Tuning a nanobody against a response regulator receiver domain

The target is a response regulator receiver domain protein from Sporocytophaga, and the sequence shown may be one domain of a longer chain. Its binding site is mostly helical, with a short loop alongside.

Target sequence: MDQIFVIDDDSISNFLVEKLLVKLNFCKEVKIFTNGLEAYRHLLVSEKLPSLIFLDIDMPVMDGYEFINQLKKSGLDKKIPVLVFTNFNREEEKLRLLGDFKVVQKPLTLEKMQMLFPATAF

Starting nanobody: EVQLVESGGGTVQPGGSLRLSCEVSGTFASILGMGWDRQAPGKQRELVATIRSDGIPIYADSVKGRFAISRDKDKNTVYLEMNNLKPEDTAVYYCDVFYRRPGTTRPAYSWGQGTQVTVSS

Residues are numbered sequentially along each chain, without an antibody numbering scheme. The site includes the target's helical stretch from S11 to K23, the following loop through K28, and helical residues L110, E111 and Q114. Every structure and effect described here is computed, and none has experimental confirmation. Each round makes one swap in the parent, the best nanobody so far.

The opening round makes P107L in CDR3. It seems that this variant binds the target far less strongly than the parent. The proline only grazes the target's E18 and V22, yet with leucine no reliable complex is predicted. Proline restricts the backbone, so it may matter by holding the loop in shape. P107 stays.

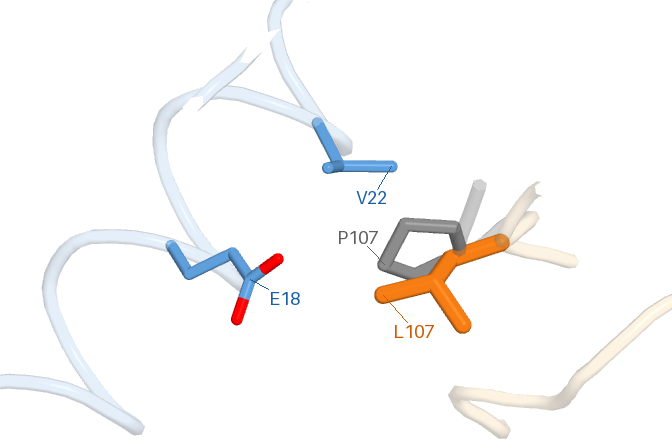
P107L laid onto the parent's pose near target E18 and V22, with the old side chain gray, the new one orange and target residues blue. Dashes in these pictures mark polar contacts in a single prediction; some don't hold up in repeat predictions, and the text doesn't count them.

For L32D in CDR1, binding to the target probably improves. Leucine and aspartate both just brush the target's F15, and the gains appear in CDR3, where R100 forms a salt bridge with target E18 and P107 settles against target V22. The smaller, charged side chain may help indirectly, by letting that loop seat differently. This variant becomes the parent.

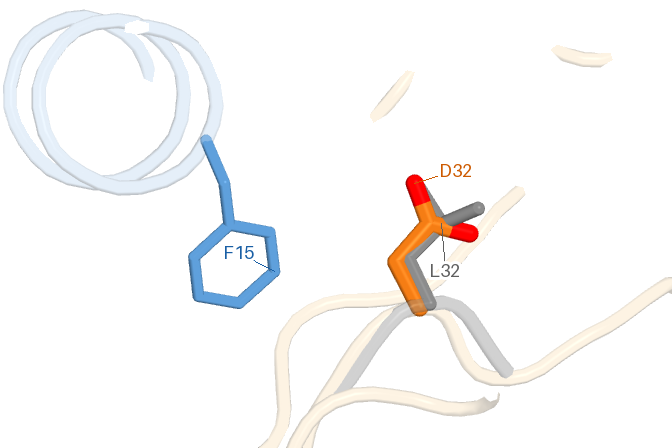
L32D beside target F15.

The Y109R variant, altered in CDR3, probably binds the target much worse. The parent's tyrosine rests against the target's K19 and K23, whereas the arginine variant has no dependable placement. A positive charge beside these lysines is likely to be repelled, and the swap is dropped.

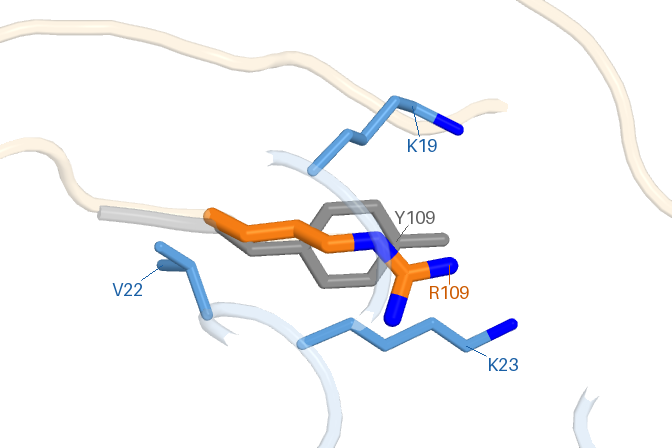
Y109R laid onto the parent's pose, with target K19, V22 and K23.

Back in CDR1, the prediction is that D32W would make binding far weaker. Aspartate hardly reaches the target's F15, and tryptophan, which might in principle stack on that ring, leaves the binding mode unresolved. Since leucine was tolerated and aspartate preferred, the large indole may simply not fit. D32 is kept.

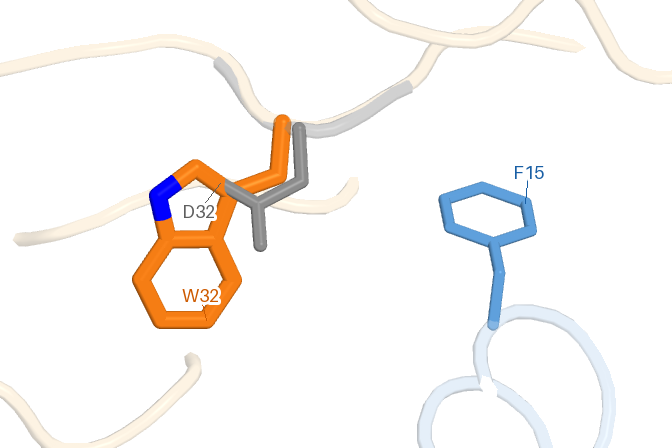
D32W laid onto the parent's pose, next to target F15.

The predicted effect of F98E, in CDR3, is strongly negative. Phenylalanine lies against the target's F15, E18, K19 and V22, in the middle of the site, and no credible complex emerges with glutamate. Although an acid could pair with K19, it would also approach E18 and give up a broad nonpolar surface. The parent stands.

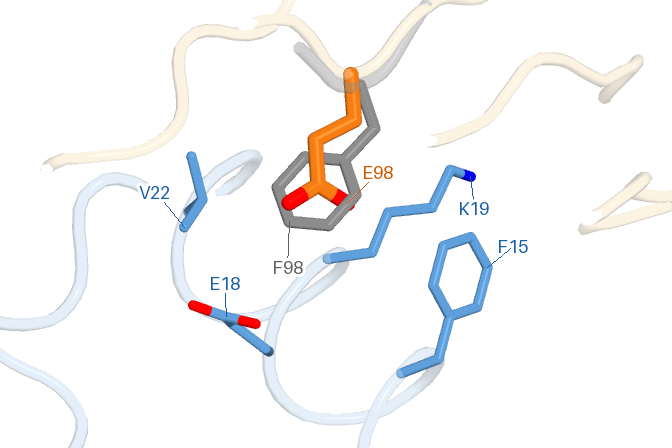
F98E laid onto the parent's pose, among target F15, E18, K19 and V22.

It seems that F98Q also binds far less strongly than the parent, again without a trustworthy pose. Glutamine resembles glutamate in size but is neutral, so charge alone cannot account for the previous result. Losing the ring that covers the target's F15 and its neighbors is the likelier common cause, and F98 remains.

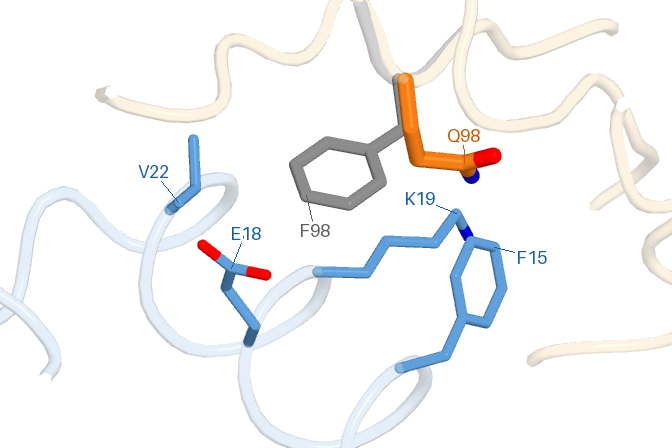
F98Q laid onto the parent's pose, among target F15, E18, K19 and V22.

For Y99L, one position along CDR3, binding probably deteriorates sharply. The tyrosine has no lasting contact with the target, yet the leucine variant cannot be placed with confidence. Interface contacts do not explain this, though Y99 may support the loop from within the nanobody. The swap is discarded.

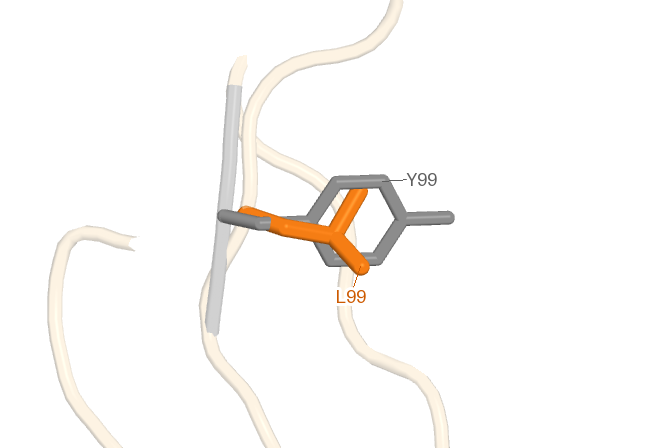
Y99L laid onto the parent's pose, with no target residue close enough to draw.

The T50D variant, altered in CDR2, probably binds the target better. Threonine makes only glancing contact with the target's F15 and K19. Aspartate sits against both and forms a salt bridge with K19, a lysine already paired with the nanobody's D96 in the starting design. A short acid appears well matched to this positive spot, and the variant becomes the parent.

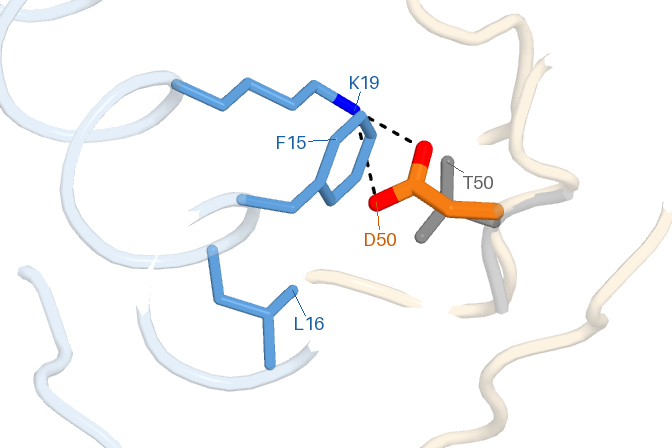
T50D with target F15, L16 and K19.

On this prediction, D50L would make binding much weaker. Leucine has roughly the shape of aspartate but cannot form its salt bridge with the target's K19, and no convincing complex is found. Nonpolar contact with target F15 is apparently no substitute for the charge, so D50 is retained.

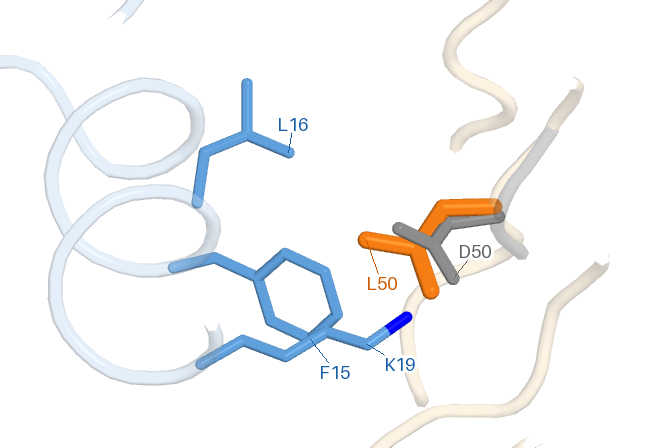
D50L laid onto the parent's pose, with target F15, L16 and K19.

The computed effect of Y109V on binding is positive. Tyrosine lay against the target's K19 and K23, while the smaller valine lies against V22 and K23. The nanobody's D96 gains a salt bridge with K23, although its F98 loses contact with V22. Removing the ring plausibly lets the lysine reach the aspartate, and valine avoids the charge that arginine brought here. The new parent carries D32, D50 and V109.

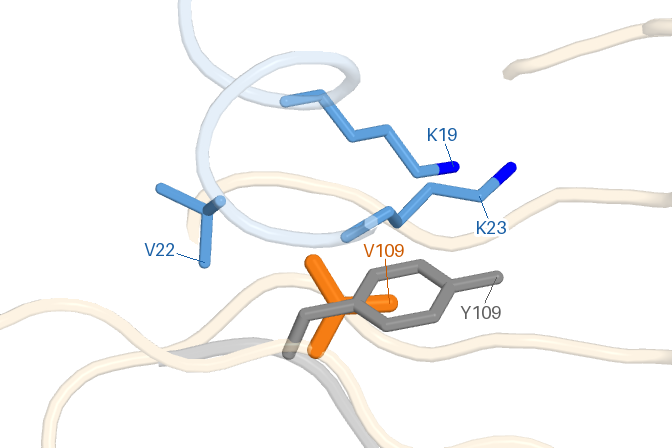
Y109V with target K19, V22 and K23.

It seems that D50I binds the target far less strongly than this parent. Isoleucine still lies against the target's F15, but both the packing and the salt bridge with K19 disappear, and the nanobody shifts on the target. This suggests that the link to the lysine helps fix the binding orientation. The swap is not kept.

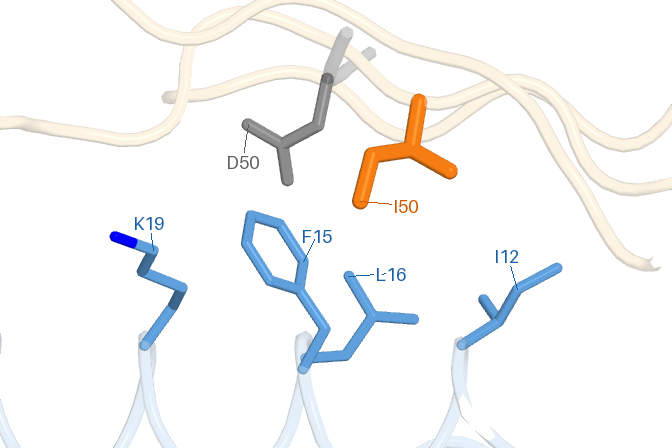
D50I with target I12, F15, L16 and K19.

For T105S in CDR3, binding probably persists about unchanged. Neither side chain makes a consistent contact with the target, and serine keeps the hydroxyl while shedding only a methyl group. With nothing gained, the parent keeps T105.

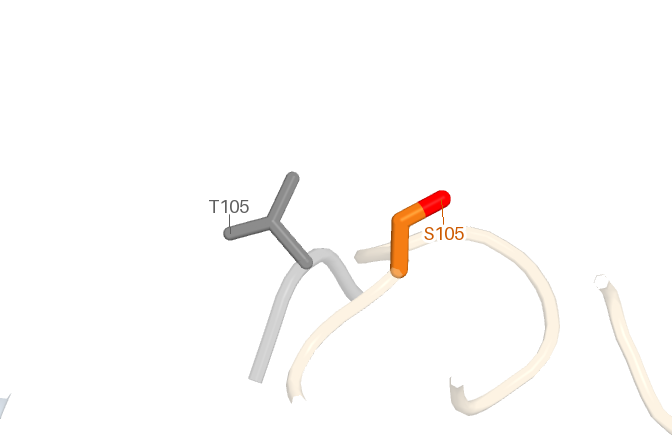
T105S, with no target residue close enough to draw.

The F98L variant probably binds the target much worse. Leucine keeps contact with the target's F15 and K19 but no longer reaches E18. New packing appears elsewhere, with the nanobody's R52 on target S11, D96 on K19 and P107 on E18, yet it does not compensate. Nonpolar character alone thus seems insufficient here, and the size and flatness of the ring probably matter. F98 stays.

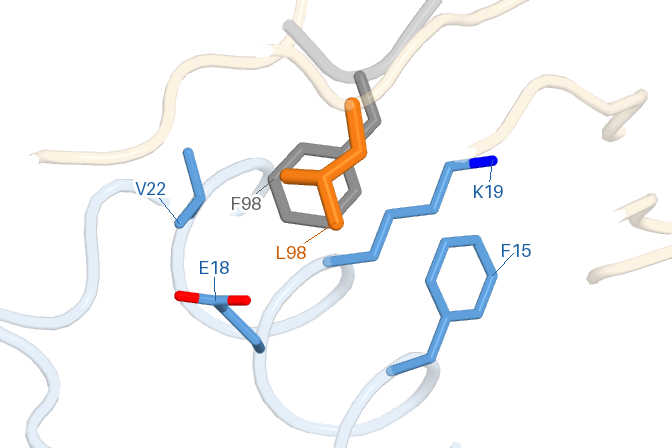
F98L among target F15, E18, K19 and V22.

On this prediction, F98Y would make binding weaker, though less severely than the other swaps at this position. Tyrosine preserves the packing on the target's F15, E18 and K19 and adds a hydrogen bond to E18. However, the nanobody's R100 loses its salt bridge with E18, and relief of an unfavorable approach between its D32 and that glutamate does not make up the difference. The hydroxyl may draw E18 away from a better partner. The parent is unchanged.

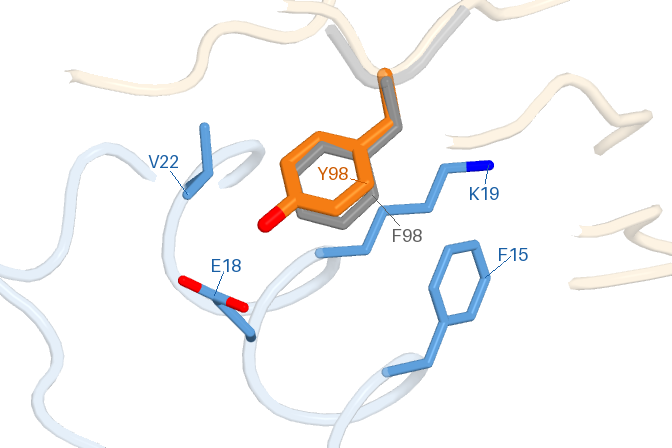
F98Y among target F15, E18, K19 and V22.

The modelled effect of D50Y on binding is strongly negative. Tyrosine lies against the target's F15 and K19, as aspartate does, but forms no salt bridge. The nanobody's F98 regains target V22 and its D32 is no longer close to target E18, while its framework R45 comes near the like-charged target K23. As with leucine and isoleucine, a larger, uncharged side chain seems a poor exchange for the acid, and D50 remains.

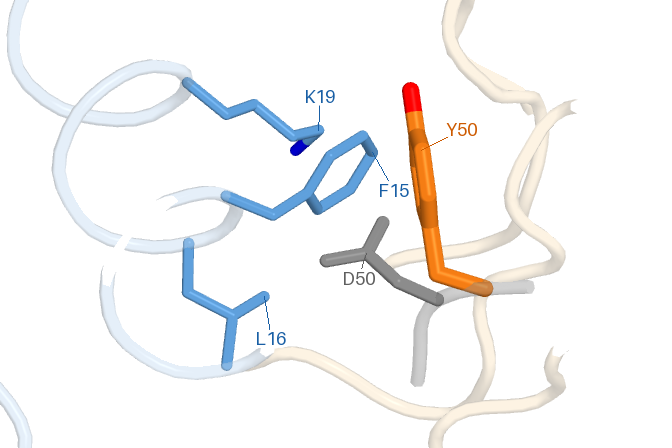
D50Y with target F15, L16 and K19.

The best design overall carries L32D, T50D and Y109V. It is predicted to bind far better than the starting nanobody, and its interface is modelled with confidence.

Final nanobody: EVQLVESGGGTVQPGGSLRLSCEVSGTFASIDGMGWDRQAPGKQRELVADIRSDGIPIYADSVKGRFAISRDKDKNTVYLEMNNLKPEDTAVYYCDVFYRRPGTTRPAVSWGQGTQVTVSS

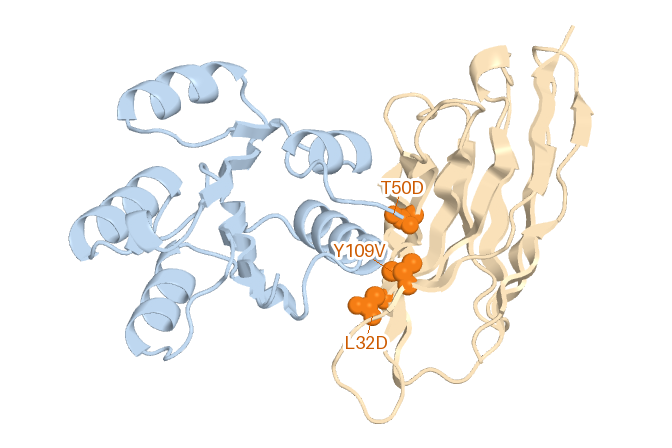
The whole final complex, with the target pale blue, the nanobody pale orange and the side chains that differ from the start as orange spheres.

The predictions favor a binder that covers the nonpolar parts of the target's helix and pairs with the charges among them. Nanobody position 98 does best with phenylalanine, against target F15, E18 and K19. Position 109 favors a compact, nonpolar valine against target V22 and K23, with P107 also resting on V22. The target's lysines call for short acids: nanobody D50 and D96 meet K19, and D37 and D96 meet K23. Target E18 pairs with nanobody R100, a link that appears with aspartate at position 32, even though that aspartate itself lies unfavorably near E18.

Other contacts persist from the start but were never varied, so their importance is untested. The nanobody's I58 covers target I12, F15 and L16, its R52 hydrogen bonds to S11 and lies against F15, its R106 bonds to the backbone of K28, and its Q44 bonds to Q114.

The predictions argue against positive charge at nanobody position 109, great bulk at 32, larger uncharged residues at 50, and polar or aliphatic replacements at 98, where even an added hydroxyl is costly. They also favor keeping P107 and Y99, which seem to matter more than their direct contact with the target would suggest.